# A nanobody against the purine hydroxylase delta subunit

The surface covered by this nanobody (VHH) joins a stretch of strand, the end of a helix and the loop that follows it. It belongs to the delta subunit of a bacterial purine hydroxylase, in its apoprotein form. All structures and binding outcomes here are computed, with none measured in the laboratory.

Target sequence: MNTSLNTFRLEMKVNGQLVSLDIPPTLRLIDVLRDELRLTGTKEGCGEGECGACSVLLDGKLVNSCLILAPQAHGKEVITIEGLAAQGELHILQKSFAEAGAIQCGFCTPGMILAAKALLDSNPCPTREEIALAISGNLCRCTGYVKIIEAIELAARRLREEKVQEAC

Starting nanobody: QVQLVESGGGLVQVGGSLRLSCVVSGSISSNYIMGWYRQAPGKRREMVADINIFGQARYAGSVKGRFTISRDNAKKTSYLQMNNVKPEDTGVYYCRLETRSDYWGQGTQVTVSS

A model of the two together, with the target as the first chain:
Amino acid sequence: MNTSLNTFRLEMKVNGQLVSLDIPPTLRLIDVLRDELRLTGTKEGCGEGECGACSVLLDGKLVNSCLILAPQAHGKEVITIEGLAAQGELHILQKSFAEAGAIQCGFCTPGMILAAKALLDSNPCPTREEIALAISGNLCRCTGYVKIIEAIELAARRLREEKVQEAC
Amino acid sequence: QVQLVESGGGLVQVGGSLRLSCVVSGSISSNYIMGWYRQAPGKRREMVADINIFGQARYAGSVKGRFTISRDNAKKTSYLQMNNVKPEDTGVYYCRLETRSDYWGQGTQVTVSS
């Protein structure tokens, strides 16, 4: 553990880049992402883990970054919404949300997309019930959940086609 | 000890181009925001551009579309490409390293002449 005078040397991989910074050990992961790294695609709604706006992937698992102390990410990989794009190209999930009309104000969208990514990485053929469960920790006041579910279904189909996987 | 060294300043004609460089030396984490600020005589220092380690850049409205910031993480260097310069771009350009301990360079003069 790297400590000096009430600081912690946080080392982690964020969106494919190795990062190393000295932070107070009481900072939350969302504080590091937004304030220290200026990755502002991760949103904070409630700050208490109830809305899911602060969702990120930590070693591939969906977590609420507002409930994670930054040292808990040490040695791990964090993926934020900014990390889904490749070489300036939007991820299929981002495109599918736009095409299905699942984006209104956009506040809940980063968390929803990352929840969907966590689901689709382990279950390429989810049922509507499985999709609903995967996003149950994400609240959206602007967008109807039917459209969000449709967007995830569309993305799942496109991802299977892109990888030349067999149909469900 | 962190040191920031700017280079590339000088005289440039209106409509011309100039490239500024800032090299960071010393013991510092790789997770910083590199920025360029400028100060004209009698004016406050103002943000021109900055870029995080992931390559995401922001620009002041007065330079957007004309200036491009970039960085080379391996060389610990940021670059400010100034195209289509205007007289109001005249000033001292400062490199800034935005960490929890803010660092500034000594500045490099850019003078735009007709």
């Amino acid at each position: 553990m790297n400590t000096s005078l009430n600081t912690f040397r946080l080392e982690m991989k964020v969106n494919g880049q190795l990062v190393s910074l000295d932070i107070p050990p009481t900072l939350r992961l969302i504080d590091v992402l937004r304030d220290e790294l200026r990755l502002t695609g991760t949103k904070e709604g409630c700050g208490e883990g109830e809305c899911g706006a602060c969702s990120v992937l930590l070693d591939g698992k969906l977590v609420n970054s507002c409930l994670i102390l930054a040292p808990q990410a040490h040695g791990k990989e964090v993926i934020t919404i900014e990390g889904l794009a490749a070489q300036g190209e939007l991820h299929i999930l981002q495109k599918s949300f736009a095409e299905a009309g699942a984006i209104q104000c956009g506040f809940c969208t980063p968390g929803m997309i990352l929840a969907a990514k966590a689901l689709l990485d382990s279950n390429p053929c989810p049922t509507r019930e499985e999709i609903a469960l995967a996003i149950s920790g994400n609240l959206c006041r602007c967008t109807g959940y039917v459209k969000i579910i449709e967007a995830i279904e569309l993305a799942a189909r496109r991802l299977r086609e892109e990888k030349v996987q067999e149909a469900c | 000890q962190v040191q920031l060294v700017e280079s590339g300043g000088g005289l440039v004609q209106v409509g011309g181009s100039l490239r500024l460089s800032c090299v960071v030396s010393g013991s510092i984490s790789s997770n910083y925001i590199m920025g360029w600020y400028r100060q004209a005589p009698g004016k406050r220092r103002e943000m021109v551009a900055d870029i995080n380690i992931f390559g995401q850049a922001r620009y002041a409205g007065s330079v957007k579309g004309r200036f491009t910031i970039s960085r080379d993480n391996a060389k610990k260097t940021s670059y400010l490409q100034m195209n289509n310069v205007k007289p109001e771009d005249t000033g001292v350009y400062y490199c800034r390293l935005e960490t929890r301990s803010d660092y500034w360079g000594q500045g490099t003069q850019v003078t735009v002449s007709s």

Numbering runs sequentially along each chain, with no antibody scheme applied. The target's strands present Val14 and Gln17 to Asp22, the helix presents Asp35, Glu36 and Leu37, and the loop adds Arg38 and Leu39. At the start, the binder's CDR1 lies along the strand and reaches Arg38, CDR2 spans the area from Val14 to Leu39, and CDR3 meets Glu36.

Each design makes one or more swaps in the binder and is compared with the parent sequence, meaning the best design up to that point.

## The charged residues of the helix and loop

Q: How does the p.Asp50Ile design compare with the parent sequence in affinity?

A: It is predicted to fall short, and it is set aside. The binder's Asp50, in CDR2, forms a salt bridge with the target's Arg38. Isoleucine has no charge to offer, and the design cannot be placed on the target with confidence. Losing that charge pair is the likely cause.

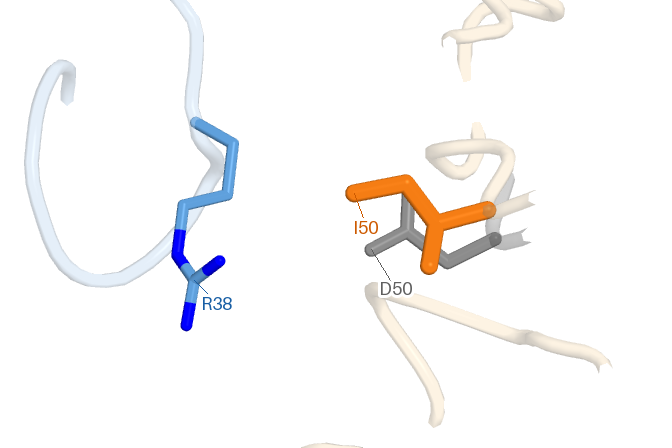
The p.Asp50Ile swap beside the target's Arg38, with the old side chain gray, the new one orange and target residues blue. The close-ups each come from a single predicted structure, whose polar contacts are dashed; some don't hold up in repeat predictions, and the text doesn't count them.

Q: Imagine a binder that differs from the parent sequence only by p.Thr99Arg. How would its affinity compare?

A: Its predicted affinity is higher. The binder's Thr99, in CDR3, makes no lasting contact. Arg99 lies against the target's Asp35 and Glu36, hydrogen bonds to the Asp35 backbone and forms a salt bridge with Glu36. A long, positive side chain seems to reach an acidic patch that threonine cannot. This design becomes the parent sequence.

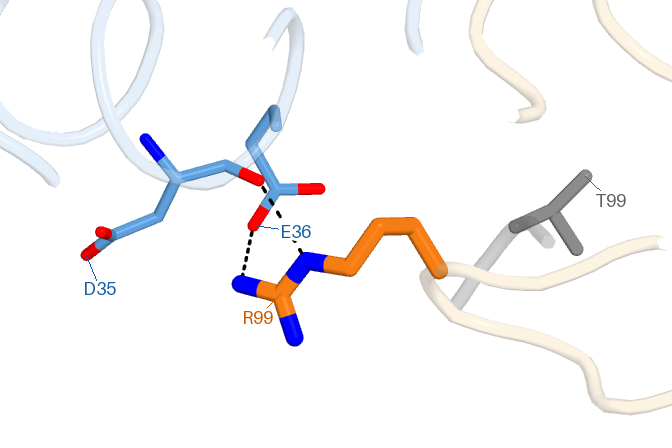
The p.Thr99Arg swap with the target's Asp35 and Glu36.

## Around the target's Leu37 and Arg38

Q: Would p.Ile33Phe/p.Gly55Asn/p.Glu98Gly/p.Asp102Ser change how the binder holds the target?

A: Yes, it is predicted to bind far more weakly, and the swaps are dropped. In the parent sequence, the binder's Ile33 in CDR1 rests against the target's Arg38, and Glu98 in CDR3 forms a salt bridge with that same arginine. Gly55 and Asp102 have no regular partner. No reliable complex emerges for the design. Extra bulk and a missing charge beside Arg38 are both plausible causes, but four simultaneous swaps cannot be told apart.

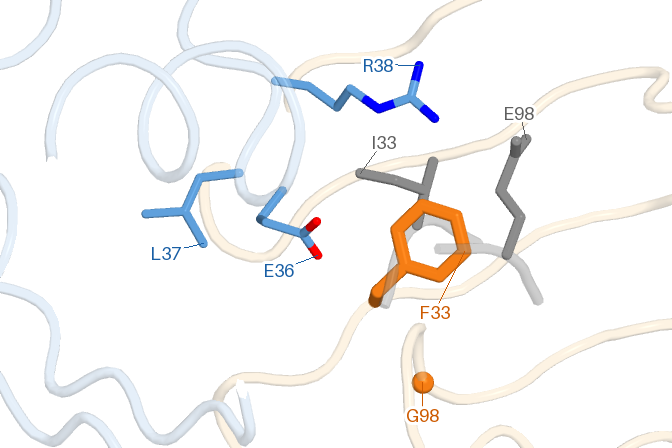
The p.Ile33Phe and p.Glu98Gly swaps with the target's Glu36, Leu37 and Arg38.

Q: Does p.Ser30Thr/p.Asp50Ile/p.Asn52Glu/p.Arg58Val gain affinity?

A: No, predicted affinity drops sharply, and the parent sequence stays. The binder's Ser30 only grazes the target's Ser20, but the other three positions all meet Arg38. Asp50 supplies a salt bridge, Asn52 hydrogen bonds to the backbone of Leu37 and Arg38, and Arg58 lies against Arg38 despite their shared charge. The design has no trustworthy binding position. Since p.Asp50Ile is unfavorable alone, it probably accounts for part of the loss.

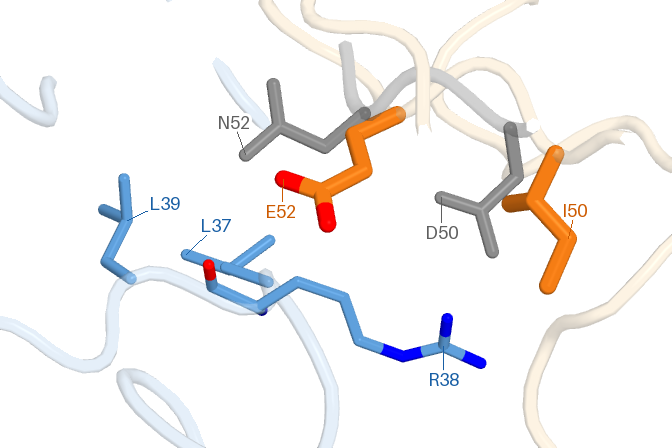
The p.Asn52Glu and p.Asp50Ile swaps with the target's Leu37, Arg38 and Leu39.

Q: Is p.Ser29Val/p.Ile33Leu harmful or helpful to the complex?

A: It is predicted to be very harmful, and it is discarded. In CDR1, Ser29 brushes the target's Ser20 and Ile33 leans on Arg38. Valine removes a hydroxyl group, while leucine moves a side-chain branch farther from the backbone. These look like modest changes, yet the design's placement becomes uncertain. The old contacts do not explain so large an effect.

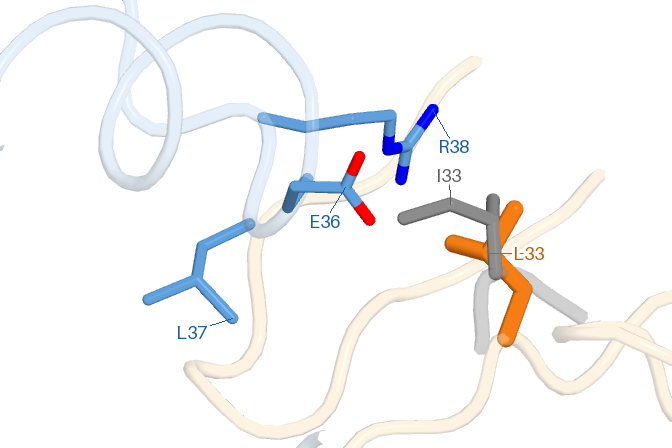
The p.Ile33Leu swap with the target's Glu36, Leu37 and Arg38.

## Along the target's strands

Q: How does p.Ile53Phe/p.Phe54Ile measure up against the parent sequence?

A: It falls far short in predicted affinity and is not kept. The binder's Phe54, in CDR2, sits against the target's Val14, Gln17, Leu37 and Leu39, a largely hydrophobic patch. Ile53 only skims Gln17, Leu18 and Val19. Exchanging the two side chains preserves the composition but yields no dependable complex. Isoleucine at 54 may be too small to cover the patch, although the swaps are not tested separately.

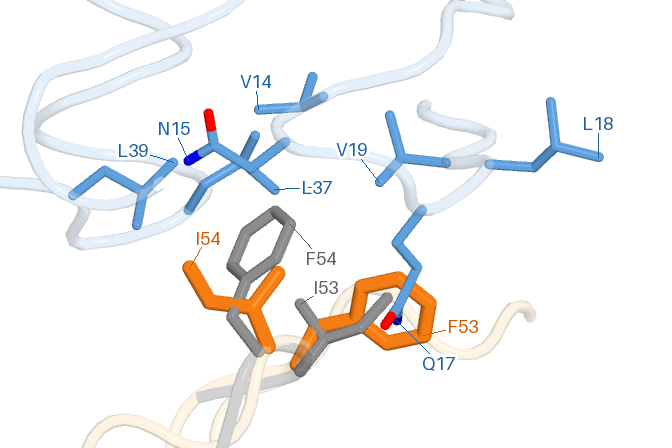
The p.Phe54Ile and p.Ile53Phe swaps, laid onto the earlier design's pose, with target residues including Val14, Gln17, Val19, Leu37 and Leu39.

Q: Suppose the only differences from the parent sequence are p.Ser29Asn/p.Glu98Phe. What happens to affinity?

A: Predicted affinity is much lower, so both swaps are left behind. The binder's Ser29 has only a glancing contact with the target's Ser20, whereas Glu98 has a salt bridge to Arg38. No convincing arrangement is found for the design. Replacing that acid with a bulky, uncharged ring is the more obvious suspect, but Asn29 may contribute.

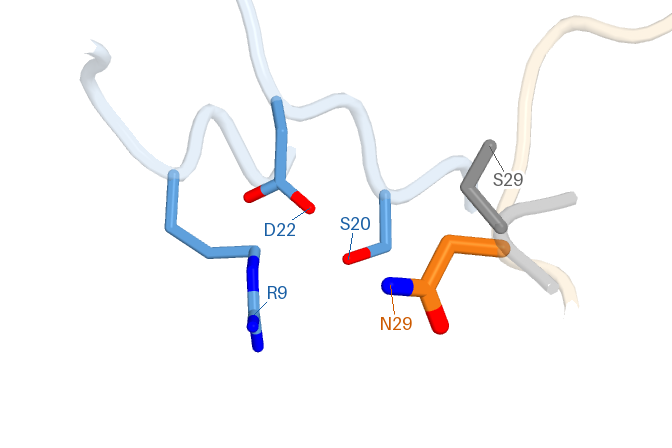
The p.Ser29Asn swap, laid onto the earlier design's pose, with the target's Arg9, Ser20 and Asp22.

## The side chain of the target's Arg38

Q: Would p.Arg58Glu leave the binder binding any differently?

A: Yes, far more weakly according to the prediction, and the parent sequence stands. The binder's Arg58, in CDR2, touches the target's Arg38, bringing two positive charges together. Glutamate might seem a natural remedy, but the design loses any well-defined position on the target. The contacts do not explain this. One possibility is that another acid is unwelcome where the binder's Asp50 and Glu98 already engage Arg38.

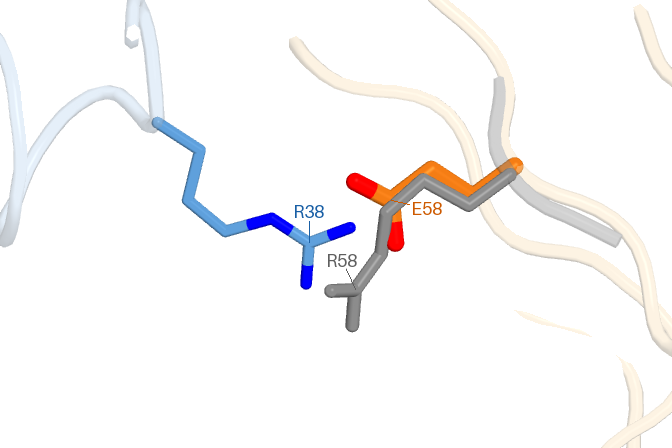
The p.Arg58Glu swap beside the target's Arg38.

Q: Is p.Gly55Asn/p.Glu98Gly an affinity-raising pair of swaps?

A: No, it reduces predicted affinity and is rejected. Binder position 55 has no stable contact as either glycine or asparagine. Gly98 gives up the salt bridge to the target's Arg38 and puts nothing in its place, which probably explains the decline. The earlier design that combines this pair with p.Ile33Phe/p.Asp102Ser fares worse still, suggesting that those additions carry a cost of their own.

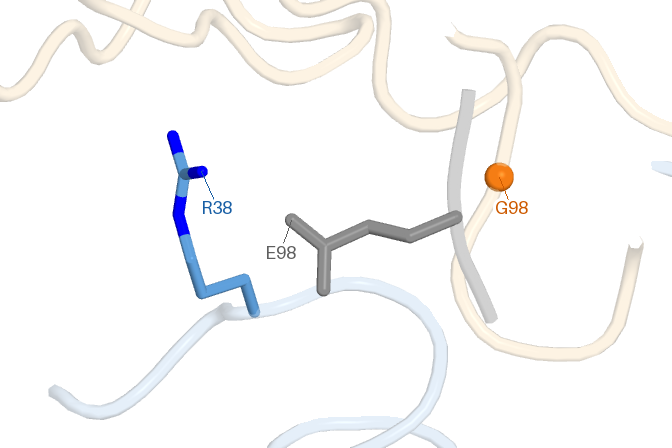
The p.Glu98Gly swap beside the target's Arg38.

## From the hydrophobic patch to the helix

Q: Does p.Tyr32Arg/p.Phe54Trp/p.Arg58Asn/p.Arg100Gln help or harm the complex?

A: It is predicted to help, and all four swaps enter the parent sequence. The binder's Trp54 keeps the contacts of phenylalanine, extends to the target's Asn15 and Val19, and hydrogen bonds to the backbone of Val14 and Asn15. Its larger ring and NH group plausibly suit a hydrophobic patch with a polar edge.

Asn58 removes a positive charge next to the target's Arg38 and hardly touches it. Gln100 trades arginine's salt bridge to Glu36 for a hydrogen bond, and contacts Leu21 instead of Pro24. Position 32 stays out of steady contact. Elsewhere in the binder, Asn31 gains a hydrogen bond to the Ser20 backbone and Ile33 reaches Leu37, although Arg99 now lies near the like charge of Arg38. No single swap can be credited with the gain.

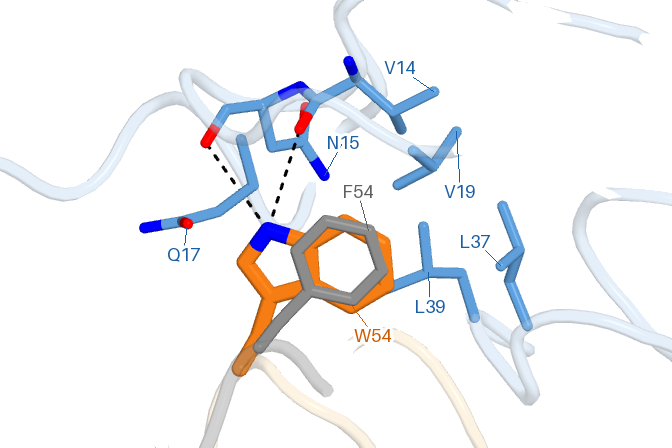
The p.Phe54Trp swap with the target's Val14, Asn15, Gln17, Val19, Leu37 and Leu39.

Q: Where does p.Arg99Tyr stand in affinity relative to the parent sequence?

A: It is predicted to fall well below it, so Arg99 is retained. Tyrosine makes no consistent contact, forfeiting the salt bridge to the target's Glu36, the hydrogen bond to the Asp35 backbone and the packing against both. The binder's Asn31 also loses its bond to Ser20, and Gln100 leaves Leu21. With threonine and tyrosine both failing to engage, this site appears to need positive charge as well as reach.

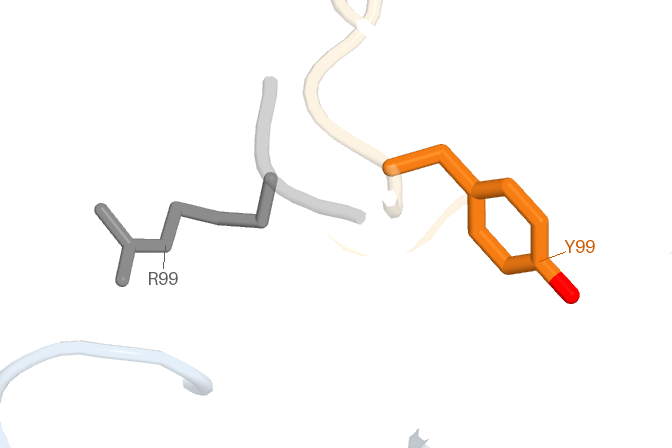
The p.Arg99Tyr swap, with the old binder laid onto the new pose and no target residue close enough to be drawn.

Q: Picture the parent sequence with p.Ile33Phe alone. How would its affinity compare?

A: Its computed affinity is far lower, and Ile33 stays. The binder's Phe33 keeps isoleucine's contacts with the target's Leu37 and Arg38 and adds Glu36. However, Asn52 loses its hydrogen bond to the Arg38 backbone, Trp54 loses its bond to the Asn15 backbone, and Glu98 loses its salt bridge. The ring seems to push neighboring groups out of position, so that touching more of the target comes at the expense of polar bonds.

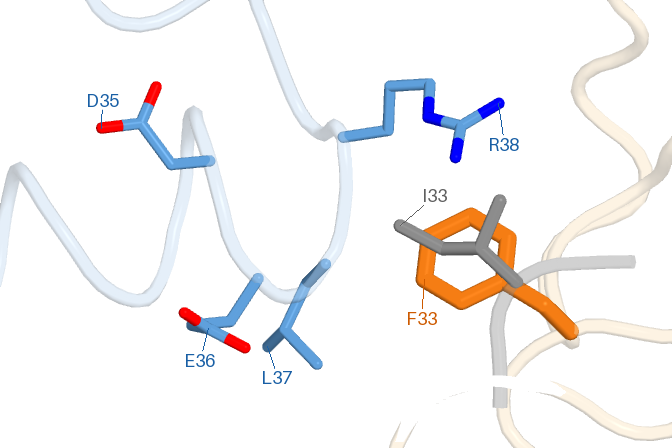
The p.Ile33Phe swap with the target's Asp35, Glu36, Leu37 and Arg38.

## The margins of the interface

Q: Would p.Gln56Arg/p.Arg99Glu alter binding?

A: Yes, predicted binding is much weaker, and the design is dropped. The binder's Gln56, in CDR2, rests on the target's Glu82, which arginine could in principle pair with. Glu99, though, puts a negative charge at the position that faces Asp35 and Glu36. The complex can no longer be modelled confidently. Repulsion at 99 fits the other results there, and the effect of Arg56 alone remains unknown.

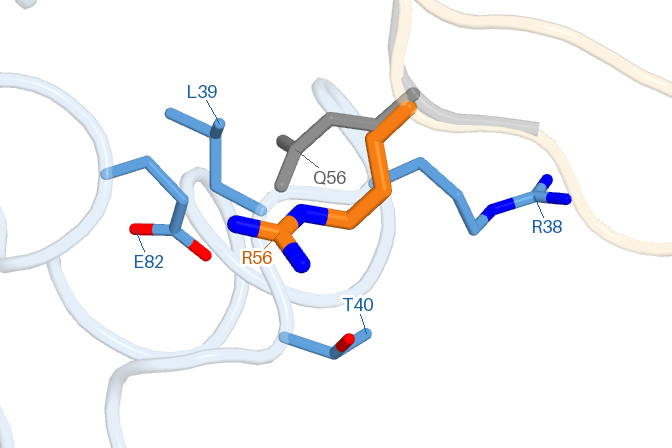
The p.Gln56Arg swap, laid onto the earlier design's pose, with the target's Arg38, Leu39, Thr40 and Glu82.

Q: Does p.Ser29Asn/p.Ile33Leu bring a gain in affinity?

A: No, it lowers predicted affinity and is not carried forward. The binder's Asn29 grazes the target's Ser20 just as serine does. Leu33 still meets Arg38 but loses Leu37, and Arg99 is no longer close to Arg38, which evidently does not compensate. Both designs containing Leu33 fare worse, hinting that isoleucine's shape matters, though each also changes position 29.

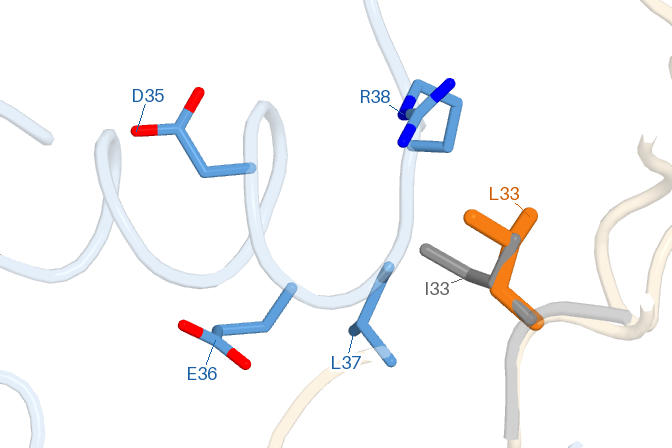
The p.Ile33Leu swap with the target's Asp35, Glu36, Leu37 and Arg38.

Q: Is p.Ile53Phe/p.Asn58Met helpful or harmful at this interface?

A: It is predicted to be helpful, and both swaps are kept. The binder's Phe53 lies against the target's Gln17 and Val19, where isoleucine reaches only Gln17. Met58 settles against Arg38, which asparagine scarcely meets, and its flexible, neutral chain may suit the arginine's hydrocarbon stem. Trp54 loses its hydrogen bond to Asn15, while Arg99 moves clear of Arg38.

Either swap could supply the gain. Because Phe53 is accommodated here, the earlier loss with p.Ile53Phe/p.Phe54Ile more likely stems from position 54.

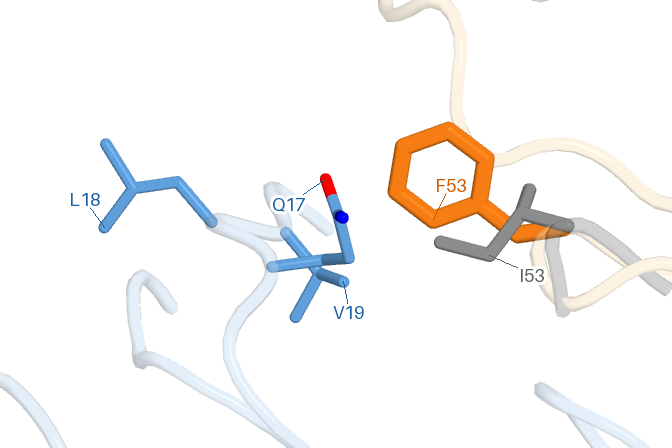
The p.Ile53Phe swap with the target's Gln17, Leu18 and Val19.

## The whole interface

The best design overall carries p.Tyr32Arg/p.Ile53Phe/p.Phe54Trp/p.Arg58Met/p.Thr99Arg/p.Arg100Gln relative to the start. It is predicted to bind far better than the starting nanobody, with moderate confidence in the modelled interface.

Final nanobody: QVQLVESGGGLVQVGGSLRLSCVVSGSISSNRIMGWYRQAPGKRREMVADINFWGQAMYAGSVKGRFTISRDNAKKTSYLQMNNVKPEDTGVYYCRLERQSDYWGQGTQVTVSS

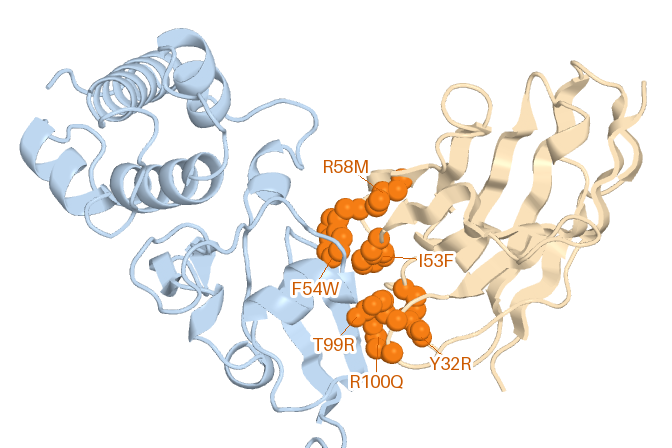
The whole final complex, with the target pale blue, the binder pale orange and the side chains that differ from the start as orange spheres.

## What this target wants from a binder

The predictions favor arginine at binder position 99, facing the target's Asp35 and Glu36. They also favor a large aromatic residue at 54 over Val14, Val19, Leu37 and Leu39. Trp54, Phe53 beside it and the neutral Met58 all belong to the best design, although each arrives together with other swaps.

Around the target's Leu37 and Arg38, the favored binder residues are Asp50 for its salt bridge, Asn52 for its backbone hydrogen bonds and Ile33 for its compact fit. Glu98 also seems worth keeping, since every design that replaces it fares worse, even though its salt bridge is not among the final contacts. Along the strand, the binder's small polar Ser29 and Asn31 hydrogen bond to the Ser20 backbone, and Gln100 rests on Leu21.

The predictions argue against phenylalanine at 33, glutamate at 58, and removing the charge at 50 or 99. Less certainly, they also discourage leucine at 33 and a smaller side chain at 54.